# A minibinder for a YbhB/YbcL family protein

The target is a YbhB/YbcL family Raf kinase inhibitor-like protein from the Microgenomates group: MEIVSPAFDERQYIPDKYTCEGEDINPPLFFIGVPKEAESLALIVDDPDSVTSQGGWTHWLIWNIKPSVEKIEENSLPNGAVQGKTDFGFNHWGGPCPPKGITHHYRFMLFALKDLIHLPEGADKMSLTEALNDLVLDQAELVGLYARKS

The starting binder has 70 residues: MSVEDEFERILRERYPNVSEEKIEDLKEWAALREKSYAALYEAQGITSNEAIARALIEMLERQFGGEFNV

Co-folded model of the target and the binder:
């Protein structure tokens, strides 16, 4: 299984459009080679370089993506998918905005799951991670970079 | 006072040894983040310029802890 973006390559810079220096909307994402056995997909986006007491900063949480979904368009959510509470305190994509002059890594972690996740909208990363236990069929990662220009 | 002026004032109060260059960088960060979170702050009843500036400083401290402390 793979996760890629038409907007940036593995370990390349995320365009400003998807960050605090632009429209602050989610980038487009493509899912390739999802296992036939998958009943749902989940996505976690975090910044491990924002080292807080909790081991990173969560930028986006989504689960119950239908396994037939081949892409997420920019500024969109697939029908039926559920969003969790980010470390920003809202339940949607929060774009990269690292300190000026410092490059951060943003991990787009895709999970193929053998069942649905039974969590309400606004559940946090800890709850989602706990619910993923023993459900993961496959996983993939895309890493993007960002550094502020202003 | 603007959000930017309140942010700078509180930042200098809490971090009296922070460099002028770092203060300007963090004010730029705060302006970007204020724009991104305007709806969230309004929904939480955080509407005065001082309250917004304090919320931004709390976010800065939570996200970047010791990374900005010089």

The site consists mostly of target loops, with W57 and H104 contributed by strands. It offers aromatic surfaces at W57, F88 and F90, a nonpolar stretch from C97 to P99, positive charges at K100 and R148, and negative charges at E21 and D24. The binder meets it with helices 2 and 3.

All structures and binding effects described here are computed, and none is measured. Each mutant is built from, and compared with, the best design so far, called the incumbent.

## The contact faces of helices 2 and 3

Together, D25A, E28K and E67N probably impair binding severely, according to the prediction. In the incumbent, binder D25 rests against the target's K100, while binder E28 forms salt bridges with the target's K100 and R148 and touches its S150. Binder E67, in a loop, only grazes the target. The mutant cannot be placed reliably, so its contacts are unknown. Removing two acids and adding a lysine beside two basic residues plausibly turns attraction into repulsion, though no change is tested alone. The starting design is kept.

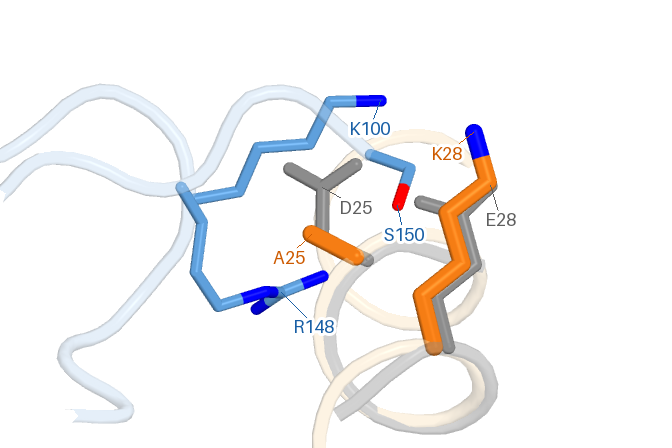
E28K and D25A, laid onto the earlier design's pose, with old side chains in gray, new ones in orange, and target K100, R148 and S150 in blue. Here and below, any dashes link polar atoms that lie close in one sampled model; the description keeps to bonds found in a majority of the models.

Carrying Y37V, M59K and R62Q, the binder is predicted to bind far less well than the incumbent. All three original residues lie against aromatic rings: Y37 on the target's F88 and F90, M59 on its W57 and F88, and R62 on its W57. Binder R62 also hydrogen bonds to the backbone of target D87. No dependable arrangement emerges for the mutant. Shortening two side chains and putting a charge on a nonpolar surface may each contribute, and the set is dropped.

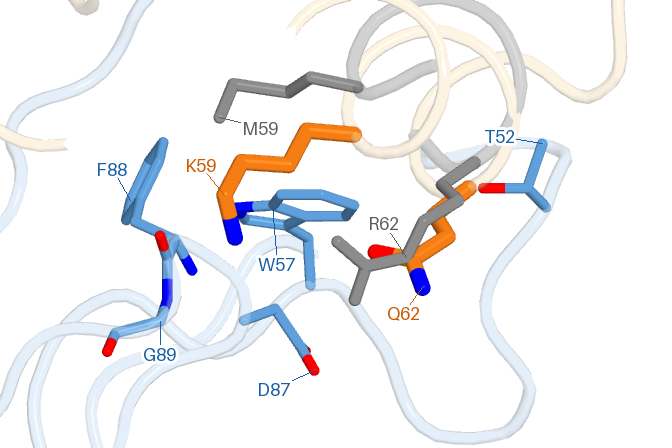
R62Q and M59K, with target T52, W57, D87, F88 and G89.

The R33M change boosts predicted affinity for the target. On helix 2, arginine lies against the target's F88 and C97 and hydrogen bonds to the backbone of its G95. Methionine gives up that bond but keeps both packing partners. The likely lesson is that a flexible, uncharged side chain suits this patch, where the hydrogen bond may not repay the cost of drawing a charge out of water. This mutant becomes the incumbent.

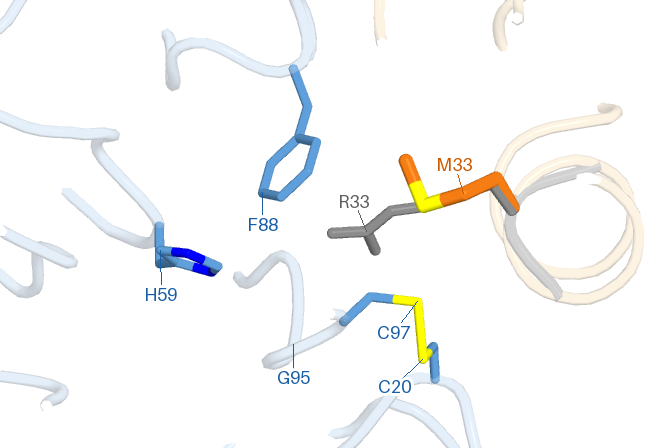
R33M among target residues including F88, G95 and C97.

When M33Y, Y37W and L40I are introduced into the incumbent, modelled binding is weakened. Binder residue 33 keeps the target's F88 but loses its C97, residue 37 moves from the target's F88 and F90 to its G89, and residue 40 stays on target F90. The whole binder shifts. Its N69 reaches target P99, but its D25 leaves target K100, and its W29 loses both packing and a backbone hydrogen bond at target C97. The larger rings may be too bulky for helix 2 to sit as before. None of these changes is kept.

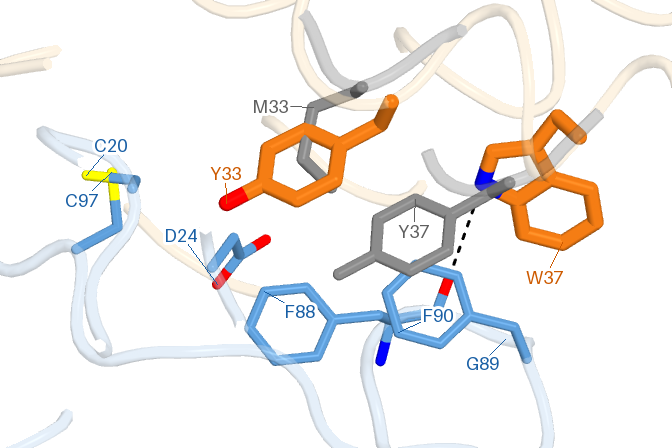
M33Y and Y37W, with the old binder laid onto the new pose, near target F88, G89, F90 and C97.

It would seem that D25S leaves predicted affinity lower. The aspartate on helix 2 lies against the target's K100, whereas serine hardly reaches either that lysine or target R148. Farther away, binder M59 loses contact with target F88. This single change suggests that the reach of D25, its negative charge or both are useful beside the basic pair, and the aspartate stays.

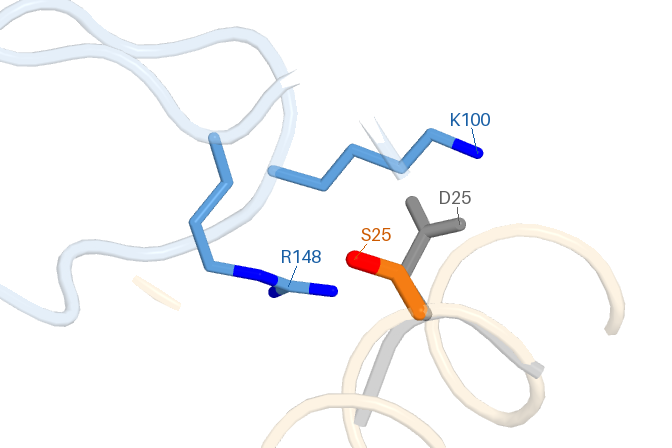
D25S beside target K100 and R148.

The model says that E28T, L32F and Q63L greatly weaken the interface, and it finds no trustworthy placement for the mutant. Threonine cannot make the salt bridges of binder E28 with target K100 and R148. Phenylalanine may crowd the space that binder L32 fills among target C20, E21, C97 and R148, and leucine alters the helix 3 side chain resting on target W57. These effects cannot be separated, and the incumbent stands.

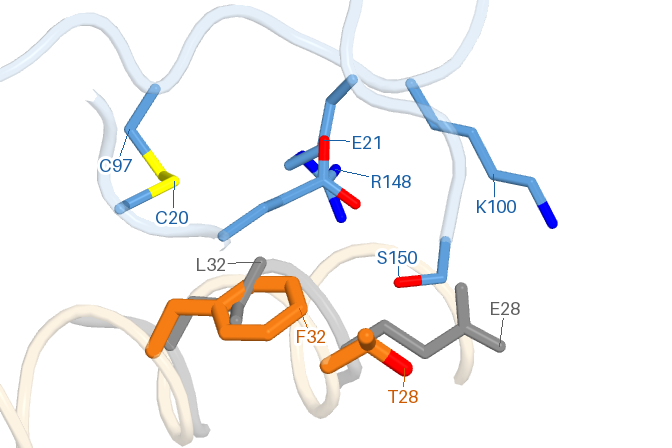
L32F and E28T, with target C20, E21, C97, K100, R148 and S150.

S36R probably makes little difference to computed binding. Serine, on helix 2, hydrogen bonds to the target's D24. Arginine forms a salt bridge there, lies along target F90, G94 and G95, and hydrogen bonds to the backbone of that last glycine. Binder Y37 also gains a bond to the backbone of target F88. The added contacts bring no evident benefit, perhaps because ordering and desolvating a long charged side chain offsets them. Serine is retained.

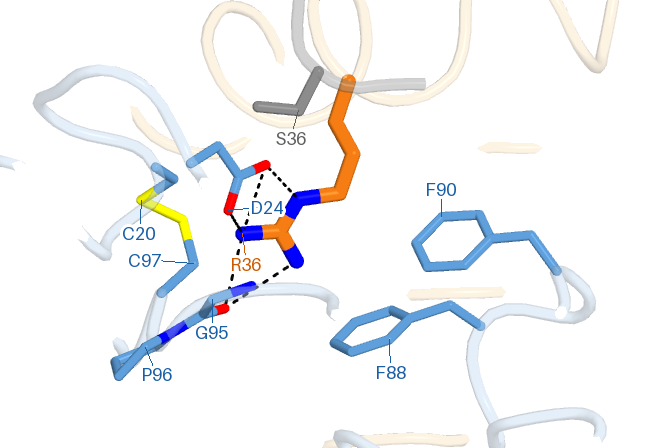
S36R among target residues including D24, F88, F90 and G95.

Carrying K35E, R62N and F64Y, the binder is expected to bind much more weakly than the incumbent. Before the changes, binder K35 hydrogen bonds to the backbone of target C20, R62 engages target W57 and D87, and F64 nestles against target P98, P99 and H104. The mutant's position is too uncertain to give contacts. Glutamate cannot replace lysine as a hydrogen bond donor, asparagine has less reach than arginine, and tyrosine adds a hydroxyl that needs room and a partner. Any of these could matter, and all are discarded.

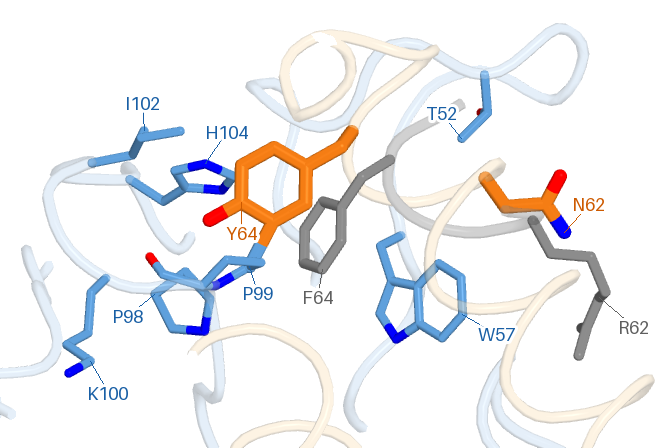
F64Y and R62N near target residues including W57, P98, P99 and H104.

The combination of L32A, R62K and F68E severely compromises predicted affinity, leaving no well-defined complex. Alanine removes most of the side chain that meets target C20, E21, C97 and R148. Lysine preserves the charge of binder R62 but lacks the flat guanidinium group that can suit a ring such as target W57. Binder F68, in a loop, has no consistent target contact in the incumbent. Lost packing is a reasonable but unproven explanation, and the set is rejected.

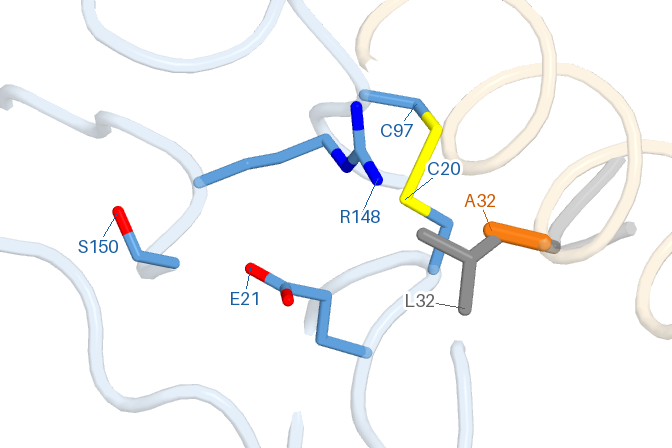
L32A, with target C20, E21, C97, R148 and S150.

When E28D, S36K and Q63N enter the incumbent, modelled binding is sharply weakened, and the binder's placement again becomes unreliable. Two changes look conservative, but each shortens a contacting side chain by one carbon: binder E28 reaches target K100 and R148, and binder Q63 reaches target W57. Lysine replaces the serine bonded to target D24. Since arginine is tolerated at binder position 36, lost reach is the more tempting explanation, although lysine need not behave like arginine. The incumbent is unchanged.

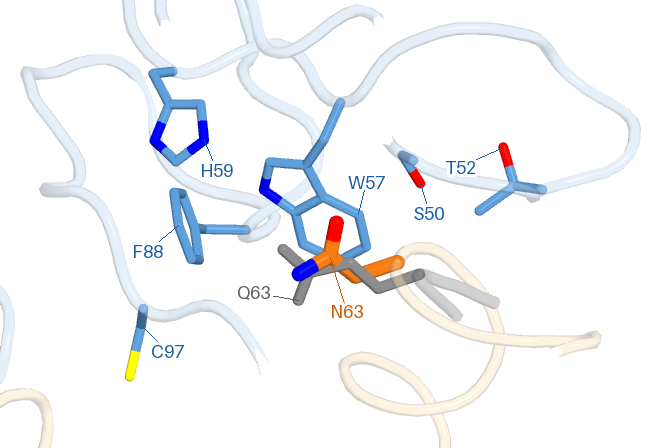
Q63N near target residues including S50, T52 and W57.

## Helix 2 beside the target's F88 and C20 loops

It would seem that Y37Q leaves predicted affinity much higher. The binder's tyrosine lies against target F88 and F90, while glutamine instead hydrogen bonds to the backbone of target F88. An aromatic neighborhood therefore need not call for an aromatic partner. Tyrosine makes a bond to the same backbone in the S36R mutant without an overall gain, so the slimmer fit of glutamine may matter as well as the bond. Y37Q joins R33M in the incumbent.

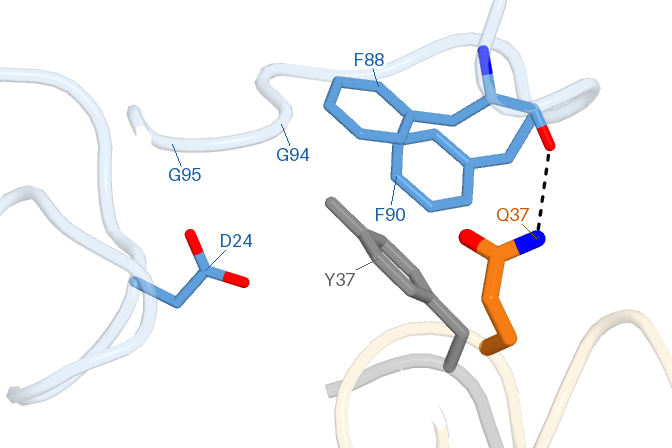
Y37Q, with target D24, F88, F90, G94 and G95.

The model says that L32H, N69L and V70Q strengthen the interface. Histidine keeps the leucine's packing against target C20, E21 and C97, gives up target R148, and adds hydrogen bonds to the backbones of target C20 and S150. Binder residues 69 and 70 make no lasting target contact before or after. Elsewhere, binder F68 settles onto target P99, while binder E28 loses its salt bridge to target R148 and binder M59 leaves target F88. The histidine's bonds are an attractive explanation, but the tail changes could also help by repositioning F68. All three are carried forward.

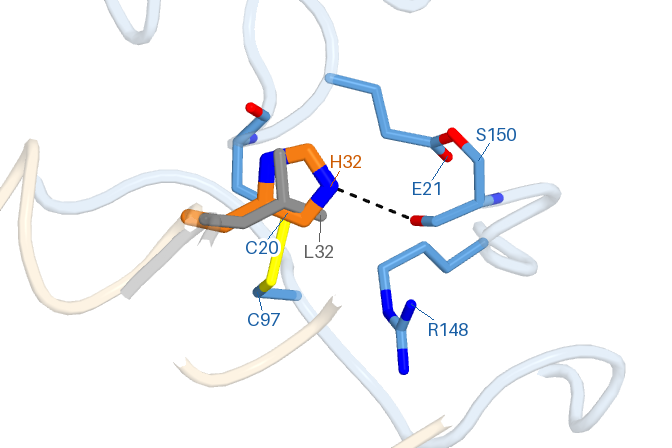
L32H among target C20, E21, C97, R148 and S150.

## Helix 3 and the surrounding scaffold

M1Q, I23V and M59L together probably make no real difference to predicted binding. Binder positions 1 and 23 do not engage the target consistently with either side chain. On helix 3, leucine rests on target W57 as methionine does, suggesting that either nonpolar residue can cover this part of the ring. With no clear gain, the incumbent stays.

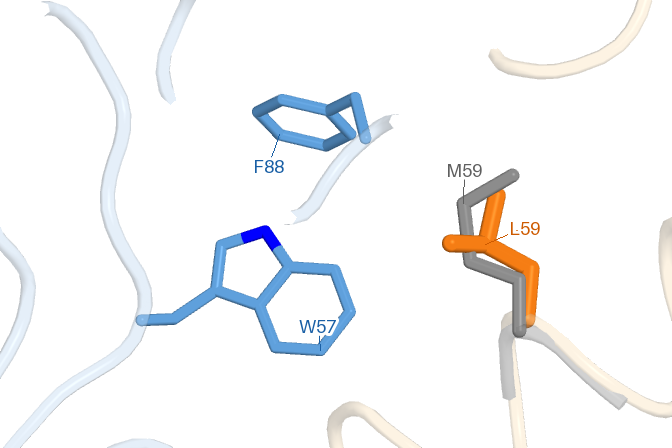
M59L beside target W57 and F88.

Carrying M1Q, D5E and I52K, the binder is essentially unchanged in computed binding. These positions lie at its N terminus, on helix 1 and on helix 3, and none holds a target contact before or after. That probably explains why even a new charge has little effect. The changes are not adopted.

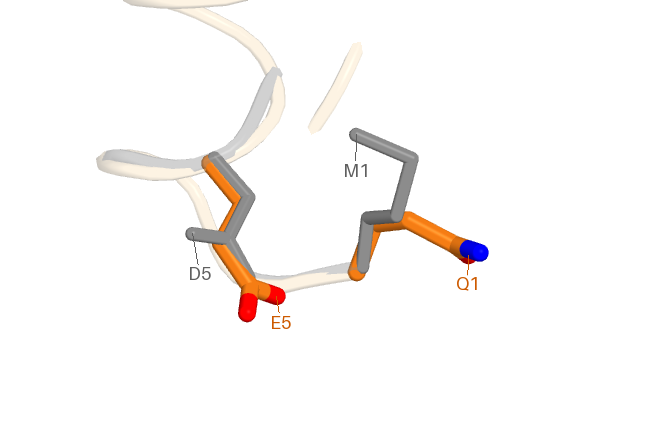
M1Q and D5E, with no target residue close enough to be drawn.

The set A31G, S48T and M59L spares predicted affinity without improving it. Binder residue 31, on helix 2, and residue 48, in a loop, have no regular target partner, and leucine 59 again preserves the contact with target W57. Glycine often destabilizes helices, but no net penalty is apparent here. The incumbent is retained.

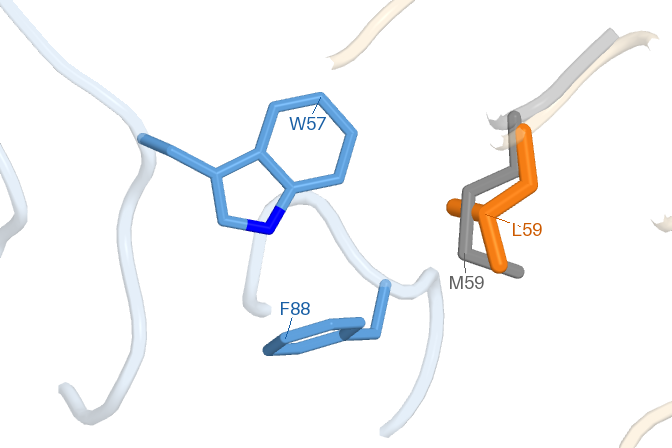
M59L, with target W57 and F88.

When L56I is introduced into the incumbent, expected binding is left about the same. Neither isomer makes a persistent target contact from this helix 3 position, so moving the side chain's branch point appears to matter little to the interface. Leucine is kept.

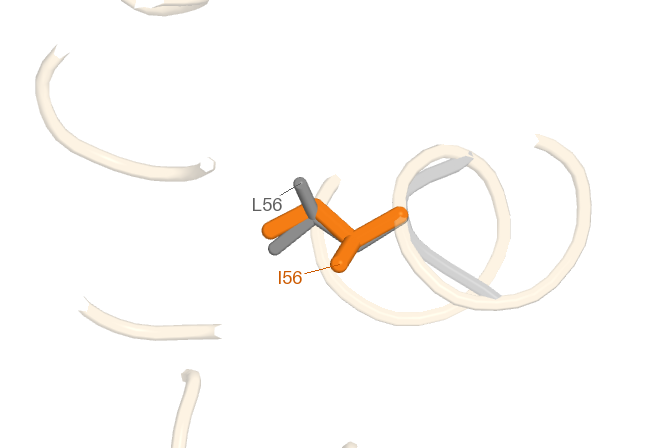
L56I, with no target residue near enough to be shown.

It would seem that F64N leaves modelled affinity lower. The phenylalanine on helix 3 fits against target P98, P99 and H104, whereas asparagine merely brushes target V51. Binder F68 also loses target P99, although binder L40 gains contact with target F90. Proline and histidine rings make good partners for an aromatic face, which a small polar amide probably cannot replace. F64 stays.

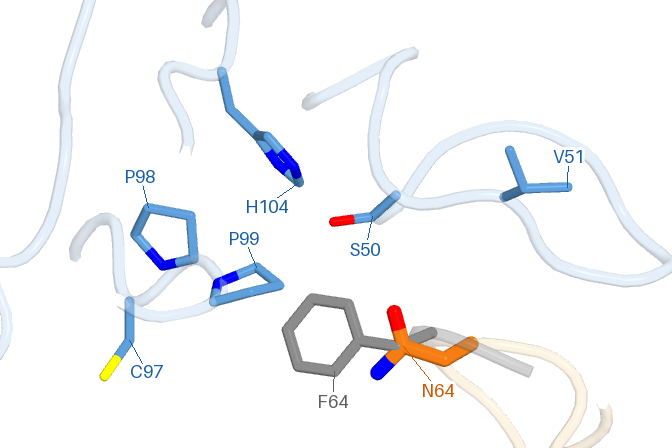
F64N near target residues including V51, P98, P99 and H104.

## The interface as a whole

The best design carries L32H, R33M, Y37Q, N69L and V70Q. It is predicted to bind far better than the starting design, and its interface is modelled with confidence.

Its sequence is: MSVEDEFERILRERYPNVSEEKIEDLKEWAAHMEKSQAALYEAQGITSNEAIARALIEMLERQFGGEFLQ

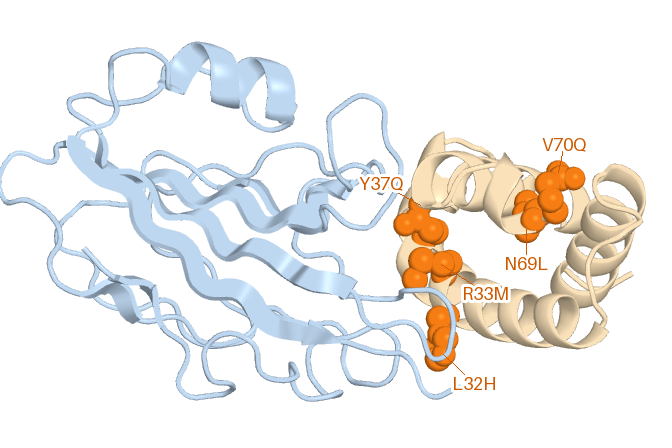
The whole final complex, with the target in pale blue, the binder in pale orange, and side chains that differ from the start as orange spheres.

On binder helix 2, the predictions favor acidic residues at 25 and 28, facing target K100 and R148, followed by side chains that combine packing with bonds to the target's backbone. The clearest preferences are for uncharged methionine at 33, against target F88 and C97, and glutamine at 37, bonded to the backbone of target F88. Histidine at 32 suits the target's C20 and S150, though its support comes from a combined change. Binder W29 engages target C97 but is never varied.

On helix 3, the predictions favor phenylalanine at 64 against target P98, P99 and H104, with binder F68 nearby on the same P99. Methionine or leucine serves at 59, covering target W57 alongside binder R62 and Q63, whose replacements fare poorly but are tested only in combinations.

The predictions argue against trimming binder D25 or F64 to a small polar residue. Less directly, they discourage reversing or shortening the acid at 28, placing a charge at 59, and crowding positions 32, 33 and 37 with large rings. The changes confined to the scaffold offer no predicted gain, and neither do the extra contacts of arginine at 36.